The starting design was an antibody Fv set against the head-tail joining protein from Roseobacteraceae, with CDR-H2 lying along a strand and its adjoining loop, and both CDR3 loops closing around an arginine of the target. All structures and binding effects described here are computed estimates that no experiment has confirmed.

Target, possibly a single domain of the protein: MTTVFDGMAGVMAKAFGAPVLYTPKSGEPVTVQAVLREGPIEVAGDDGRAVLILSPTLQVPKNVLPDIARGDLVAAVSAPEKVFLVLNSLPNGSPAADAMLICELELVDD

Starting design: VH: EVQLVESGGGLMRPGGSLKLSCAASGFTFKRYIMSWVRQTPEKRLEWVAYISLSGSGIYYADTEKGRFTISRDNAKNTLYLQLSSLKIEDTAMYYCVRELYDGTDPDYWGQGTSVTVSS VL: DIKMTQSPSSMYASLGERVTFTCKASQDISSDVSWFQQRPGKSPKTLIYRATVLLDGVPSRFSGSGSGQDYSLTISSLEYEDMGVYFCLQHKSFIDTFGGGTKLELK

Structure prediction before any mutation:
Amino acid sequence: MTTVFDGMAGVMAKAFGAPVLYTPKSGEPVTVQAVLREGPIEVAGDDGRAVLILSPTLQVPKNVLPDIARGDLVAAVSAPEKVFLVLNSLPNGSPAADAMLICELELVDD
Amino acid sequence: EVQLVESGGGLMRPGGSLKLSCAASGFTFKRYIMSWVRQTPEKRLEWVAYISLSGSGIYYADTEKGRFTISRDNAKNTLYLQLSSLKIEDTAMYYCVRELYDGTDPDYWGQGTSVTVSS
Amino acid sequence: DIKMTQSPSSMYASLGERVTFTCKASQDISSDVSWFQQRPGKSPKTLIYRATVLLDGVPSRFSGSGSGQDYSLTISSLEYEDMGVYFCLQHKSFIDTFGGGTKLELK
């Protein structure tokens, strides 16, 4: 893995995330650009050490889905039959409205 | 008919432990997020913990500070709450609550089991 | 945390009256609110979710309304069995918070 690809892949994945259908418990469904991963991911902690998250995750800027909550549903537009239940969000160190929110998910209907 | 029946409450001294159980029937237990909610003697309702469908996601209110453990056994249709290092302020009626991922949240409460912590 | 404020803490009403309970959130909760009834000596029972949707088996005299930060539960014609405490709960955040409740007593 080259340094250029690592940096650009992170930036490009964030900037060009895939369409995700977000279905809140209340209100109308919307499609947003977000990163939905079914397998474990590594994220940087505040101190730069890697943190491993084992569950499926949704990563989305906080200002894109400010109302996301437990019980909401998400699905990749490319695989709409795999519906995920939003369980919780991870603590983040930034109060910024555009800070990245990482939500833990669980697949519905194994 | 949906039923949730809690058990395992009692009178304890501070520092003690109890394991609460909730027997579920009348629905497909493994398809629901389950939670514990308590009602203090002052009648305030407080969320305690919830657990995902499979048990892989487990979440606690900050007030427990790692003293409680929620679990479920989907083969036995049973939800559990292990209470440890009990404090007087843990005195409450503990309710088992069924939550829905489809917008009826929370939709059924058990009868509750009483936990009293006093010296 | 999102605070849920219910006032008054108690009220009196006569059979057949229209009764309205109010709940105010400290921020916009996008109708992510549920209402619960706790009859004397009983566990809470969910009446309404998503601000306006009645659960199955809840009498049609109950209705919910509101948006943003302000929500209401209405009993169109009070019946004897409606005595108890009424709570609201927000689901907007990952930390659920309950209102303090309003006790309804019959005259």

Residues are numbered sequentially along each chain. Heavy-chain S52, L53, S54 and S56 hydrogen-bonded to target E106, while heavy-chain E99 and light-chain D96 formed salt bridges with target R70. Target L85 and L87 offered nonpolar surface, and the light chain also reached target K25, S26 and D67. This design was the first parent sequence, the one against which variants were compared until another replaced it.

The first variant combined heavy-chain Y59R with light-chain K92Y. Y59 had rested against target L87 and N88 and hydrogen-bonded to E104, and K92 had formed a salt bridge with target D67. The variant came out far behind in the prediction. It had no reliable pose, so the loss could not be traced to either mutation.

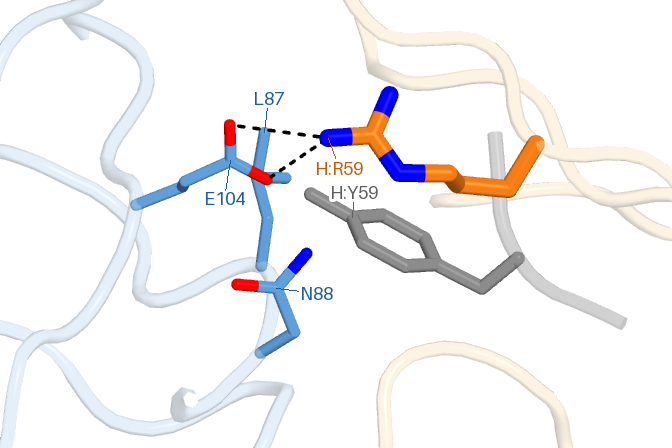
Heavy-chain Y59R beside target L87, N88 and E104, with the old side chain in gray, the new one in orange and target residues in blue. Dashes in these pictures mark polar contacts in a single prediction; the description keeps to bonds found in a majority of the models.

Heavy-chain S52N and D105Q were tested together. S52 had touched target L87 and hydrogen-bonded to E106, whereas D105 had no lasting contact. Computed binding went down sharply, and the Fv could not be placed with confidence. Asparagine may be too large for the serine's spot, although D105Q could also have disturbed CDR-H3.

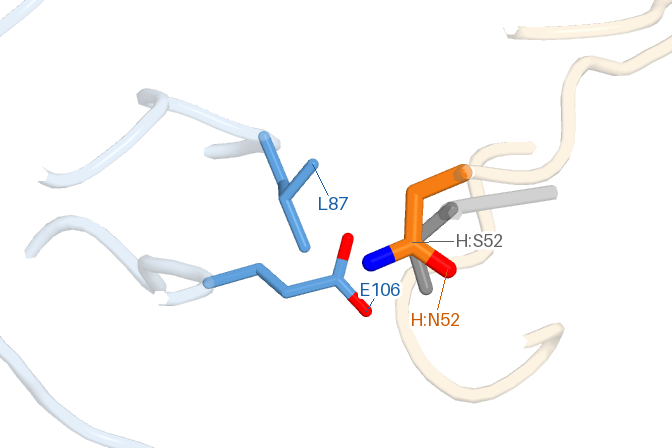
Heavy-chain S52N with target L87 and E106, the variant laid onto the parent's pose.

Another variant paired heavy-chain Y50R with D105N. Y50 had lain against target R70 and hydrogen-bonded to the backbone of L87. The prediction put this variant behind the parent sequence. R50 still touched target R70, but brought positive charge close to it and lost the backbone bond, both plausible costs. N105 stayed off the target, and light-chain K92 stopped packing against target D67.

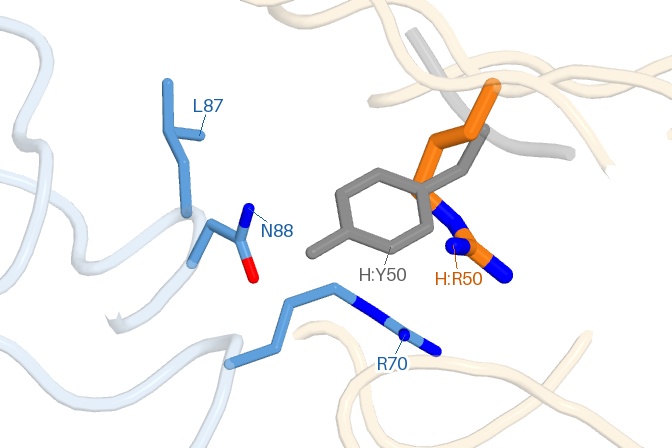
Heavy-chain Y50R near target R70, L87 and N88.

Heavy-chain Y59I replaced the tyrosine over target L87, N88 and E104, while light-chain S30I replaced a serine that grazed target S26 and D67. Computed binding fell a long way, and no dependable pose emerged. Isoleucine is nonpolar enough for a leucine neighbor but cannot hydrogen-bond to E104, which may have mattered.

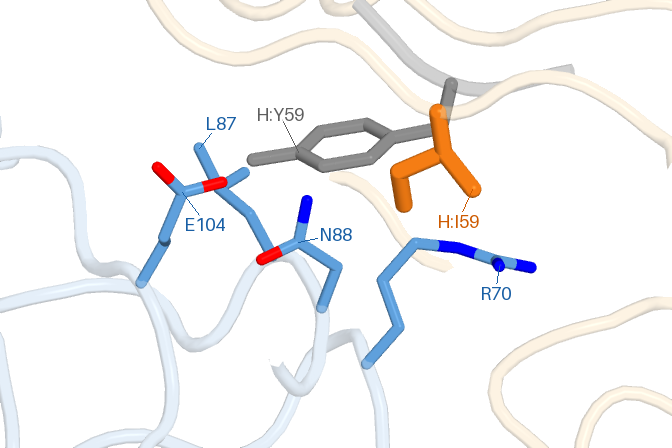
Heavy-chain Y59I with target R70, L87, N88 and E104.

Heavy-chain S56D and Y59P changed the hydrogen-bond partners of target E106 and E104, respectively. This variant finished far behind in the prediction, with its placement uncertain. Either mutation could be responsible, since aspartate would face a like charge and proline both removes the tyrosine's side-chain chemistry and constrains the backbone.

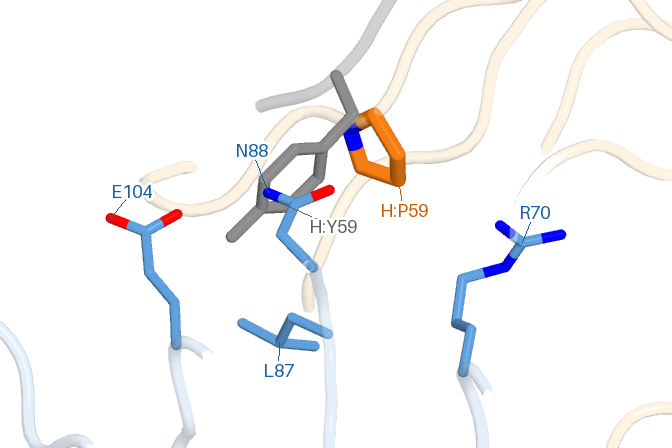
Heavy-chain Y59P with target R70, L87, N88 and E104.

Heavy-chain Y59H came with E99Y, altering the residue bonded to target E104 and one of the acids paired with target R70. There was a large drop in computed binding and no trustworthy pose. Histidine has a shorter reach than tyrosine, and Y99 cannot form a salt bridge, so both sites may have suffered.

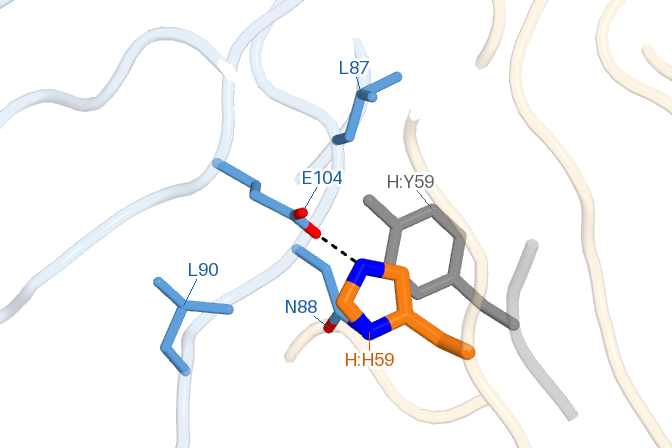
Heavy-chain Y59H among target L87, N88, L90 and E104.

Heavy-chain G55H was combined with light-chain S31K. G55 had only brushed target E106, and S31 had no persistent contact. The pair came out far behind in the prediction and gave no settled pose. The old contacts do not explain this, though glycine may permit a turn that positions the neighboring CDR-H2 serines.

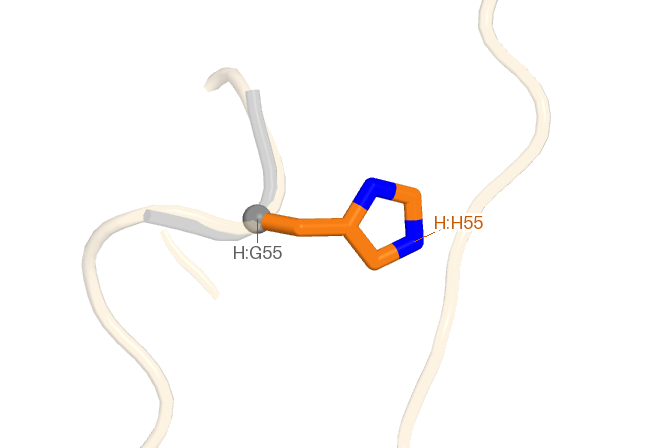
Heavy-chain G55H, with no target residue close enough to be drawn.

Heavy-chain Y59R was then paired with heavy-chain R31D, at a position that had lightly touched target D109. Computed binding again went far down, without a reliable pose. Two such results with different partners cast suspicion on Y59R, even though arginine might seem a natural match for target E104. D31 may also have been repelled by target D109.

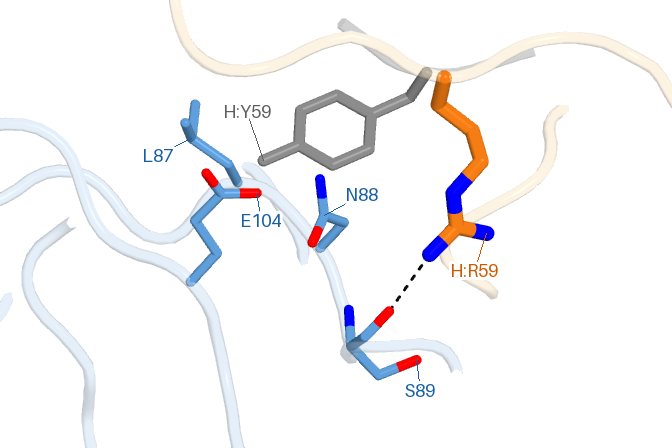
Heavy-chain Y59R near target L87, N88, S89 and E104.

The next variant carried heavy-chain S54K and light-chain S93G. S54 had bonded to target E106 through both backbone and side chain, and S93 had skimmed target A69. The prediction was about level, so the parent sequence stayed. K54 kept the backbone bond, lay against target E106 and D109, bonded to the L107 backbone and formed a salt bridge with D109. G93 made a backbone-to-backbone bond with target R70, and heavy-chain S56 added a backbone bond to target E106. These gains may have been offset by losing the serine's hydroxyl bond and the packing of heavy-chain L53 on target E106 and light-chain K92 on target D67.

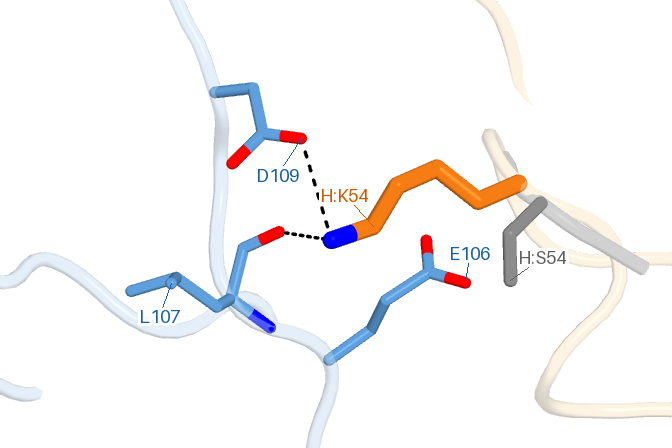
Heavy-chain S54K with target E106, L107 and D109.

Light-chain D32H and D96E changed a hydrogen-bond partner of target S26 and a salt-bridge partner of target R70. Computed binding hardly moved, and neither was kept. H32 touched target D67 instead, while E96 retained the salt bridge and lay against R70. Either acid apparently could serve at light-chain position 96.

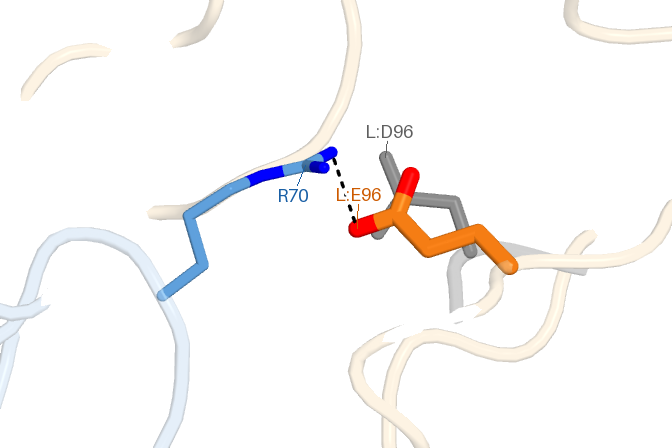
Light-chain D96E beside target R70.

Heavy-chain Y59V and Y101F replaced the tyrosine at target L87, N88 and E104 and the one resting on target L85 and V108. The variant trailed far behind in the prediction and had no clear pose. Y101F removes only a hydroxyl, so the loss of Y59 seems the likelier cause, although it was not tested alone.

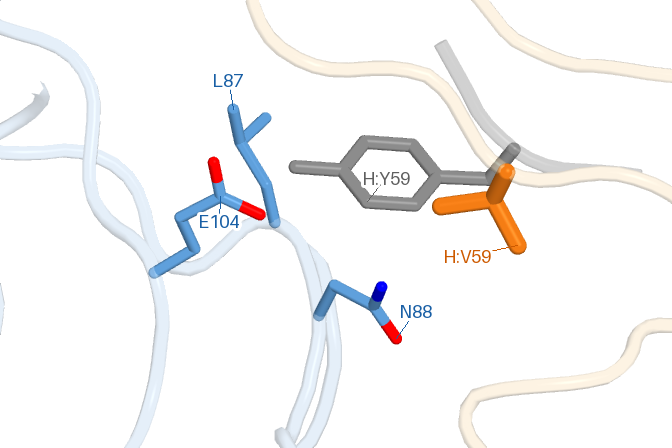
Heavy-chain Y59V with target L87, N88 and E104.

Heavy-chain R31K and G57N changed residues in marginal contact with target D109 and L87, respectively. Computed binding went up, and this variant became the parent sequence. K31 merely grazed target D110, but N57 settled against target L87. Covering more of that leucine is a plausible source of the gain, though the two mutations were not separated.

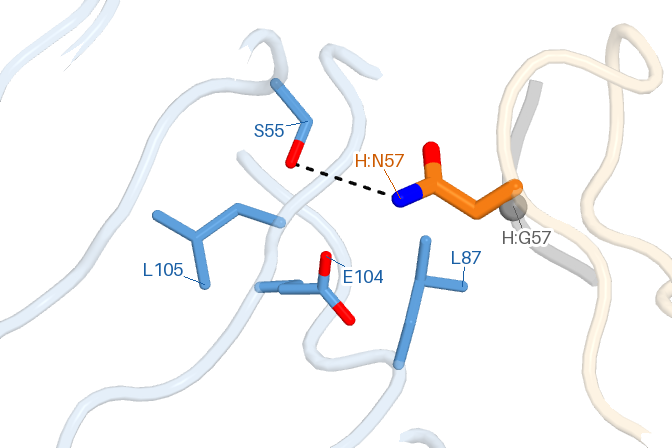
Heavy-chain G57N near target S55, L87, E104 and L105.

Light-chain S93N and F94I were made on this new parent. S93 had no stable contact, whereas F94 spread across target I68, A69, R70 and V86 through S89 and bonded to the R70 backbone. The variant came out ahead in the prediction, and both mutations were carried forward. N93 remained off the target, and I94 touched only target N88 and L90. Heavy-chain Y59 gained a hydrogen bond to target N88, heavy-chain L100 met target K25, and light-chain Y49 met target S26, while light-chain K92 lost its salt bridge. Removing the bulky ring may have let the whole Fv seat more favorably.

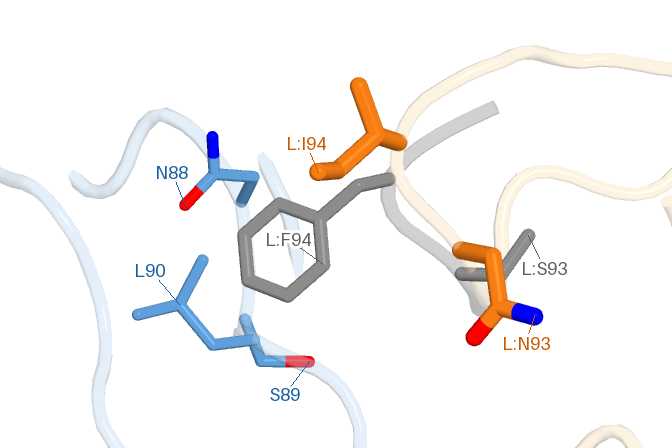
Light-chain F94I and S93N with target N88, S89 and L90, the old binder laid onto the new pose.

Heavy-chain Y101V was paired with light-chain I94S. By then Y101 only brushed target K25 and L73, and I94 rested on target N88 and L90. Computed binding rose, making this the parent sequence. V101 just reached target K25, and S94 stayed against target N88. Heavy-chain N57 gained a hydrogen bond to target S55 and light-chain N93 moved onto target L90, although the Y59 bond to N88 and the L100 contact with K25 disappeared. Smaller side chains may have eased the fit, but neither mutation can be credited alone.

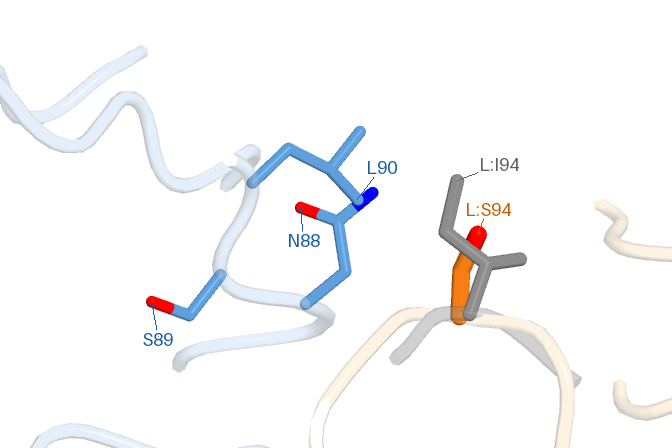
Light-chain I94S with target N88, S89 and L90.

Light-chain H91D and S94A replaced a histidine hydrogen-bonded to target R70 and the serine against target N88. The prediction showed no real change, and the parent sequence was retained. D91 formed a salt bridge with R70, A94 only skimmed N88 and L90, and heavy-chain N57 lost its bond to target S55. Another acid may add little to an arginine already paired with acids, or the losses may have canceled its benefit.

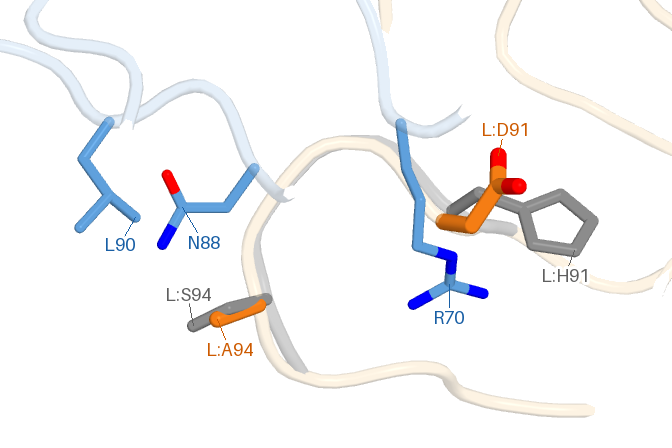
Light-chain S94A and H91D with target R70, N88 and L90.

Heavy-chain Y50W was tested with light-chain S30R. In this parent, Y50 lay against target R70 and hydrogen-bonded to both R70 and the L87 backbone, while S30 grazed target P66 and D67. Computed binding went down. The pose shifted, with W50 touching R70 and L87 but bonding to neither. R30 bonded to the target D67 backbone and paired with D72, yet sat near the like-charged K25. New contacts elsewhere, including a salt bridge from light-chain D32 to target K25, came with lost ones at heavy-chain I33 and light-chain Y49 and R50. As with Y50R, losing the tyrosine's hydrogen bonding is a likely contributor.

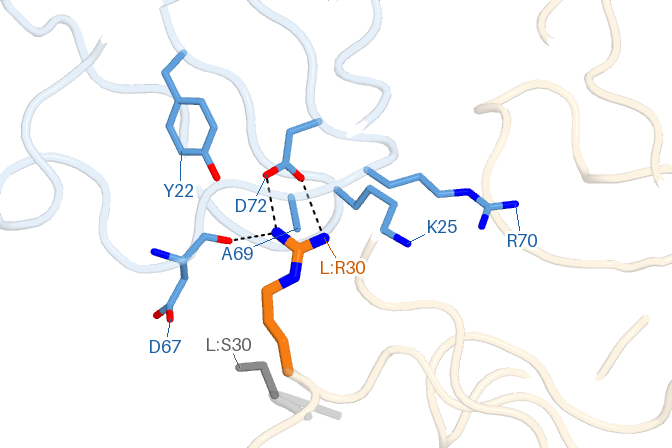
Light-chain S30R with target Y22, K25, D67, A69, R70 and D72, the old binder laid onto the new pose.

Heavy-chain Y32H and G103P changed two residues with no regular target contact. The variant drew about even in the prediction and was not kept. H32 stayed clear, P103 touched target S26 and heavy-chain L100 regained target K25, while light-chain Y49 left S26. This looks like an exchange of similar contacts at the edge of the interface.

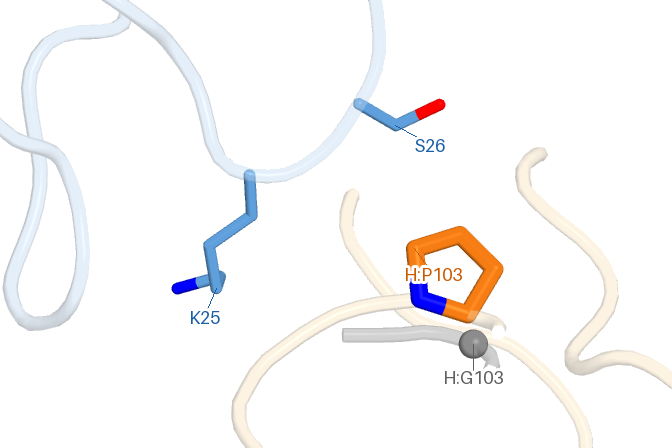
Heavy-chain G103P near target K25 and S26.

The best design overall carried heavy-chain R31K, G57N and Y101V with light-chain S93N and F94S, the latter reached by way of isoleucine. It came out far ahead of the starting design in the prediction, with a confidently modelled interface.

Final design: VH: EVQLVESGGGLMRPGGSLKLSCAASGFTFKKYIMSWVRQTPEKRLEWVAYISLSGSNIYYADTEKGRFTISRDNAKNTLYLQLSSLKIEDTAMYYCVRELVDGTDPDYWGQGTSVTVSS VL: DIKMTQSPSSMYASLGERVTFTCKASQDISSDVSWFQQRPGKSPKTLIYRATVLLDGVPSRFSGSGSGQDYSLTISSLEYEDMGVYFCLQHKNSIDTFGGGTKLELK

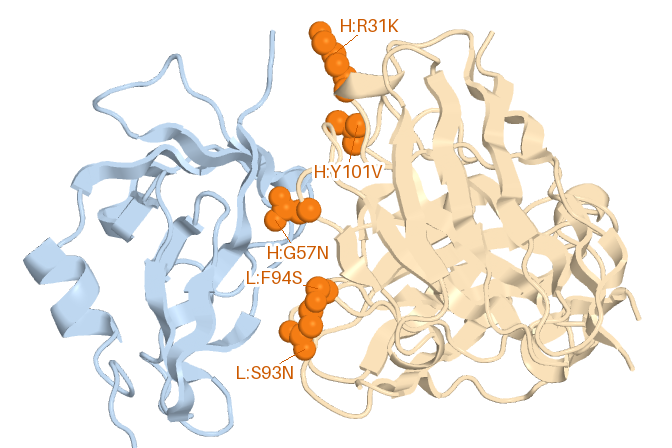
The final complex, with the target in pale blue, the binder in pale orange and side chains that differ from the start as orange spheres.

For this target, the predictions favor a binder that surrounds R70, covers L85 and L87, and hydrogen-bonds to E104 and E106. Target R70 was held by acids at heavy-chain 99 and light-chain 96, with hydrogen bonds from heavy-chain Y50 and light-chain H91. The target leucines were covered by nonpolar heavy-chain I33 and L53 together with N57 and Y59. Target E106 was met by small hydroxyl side chains at heavy-chain 52, 54 and 56, of which position 54 also tolerated lysine. Light-chain Y49, R50 and V53 completed the rim at target K25, S26 and D67.

The predictions also favor small side chains at light-chain 94 and heavy-chain 101, and keeping tyrosine at heavy-chain 50 and 59. Every variant that replaced either tyrosine fell behind, by a wide margin for Y59, though each carried a second mutation. The changes to avoid on this evidence are positive charge beside target R70, an acid facing target E106, and added bulk at heavy-chain 52 or 55. Extra salt bridges did not by themselves signal better predicted binding.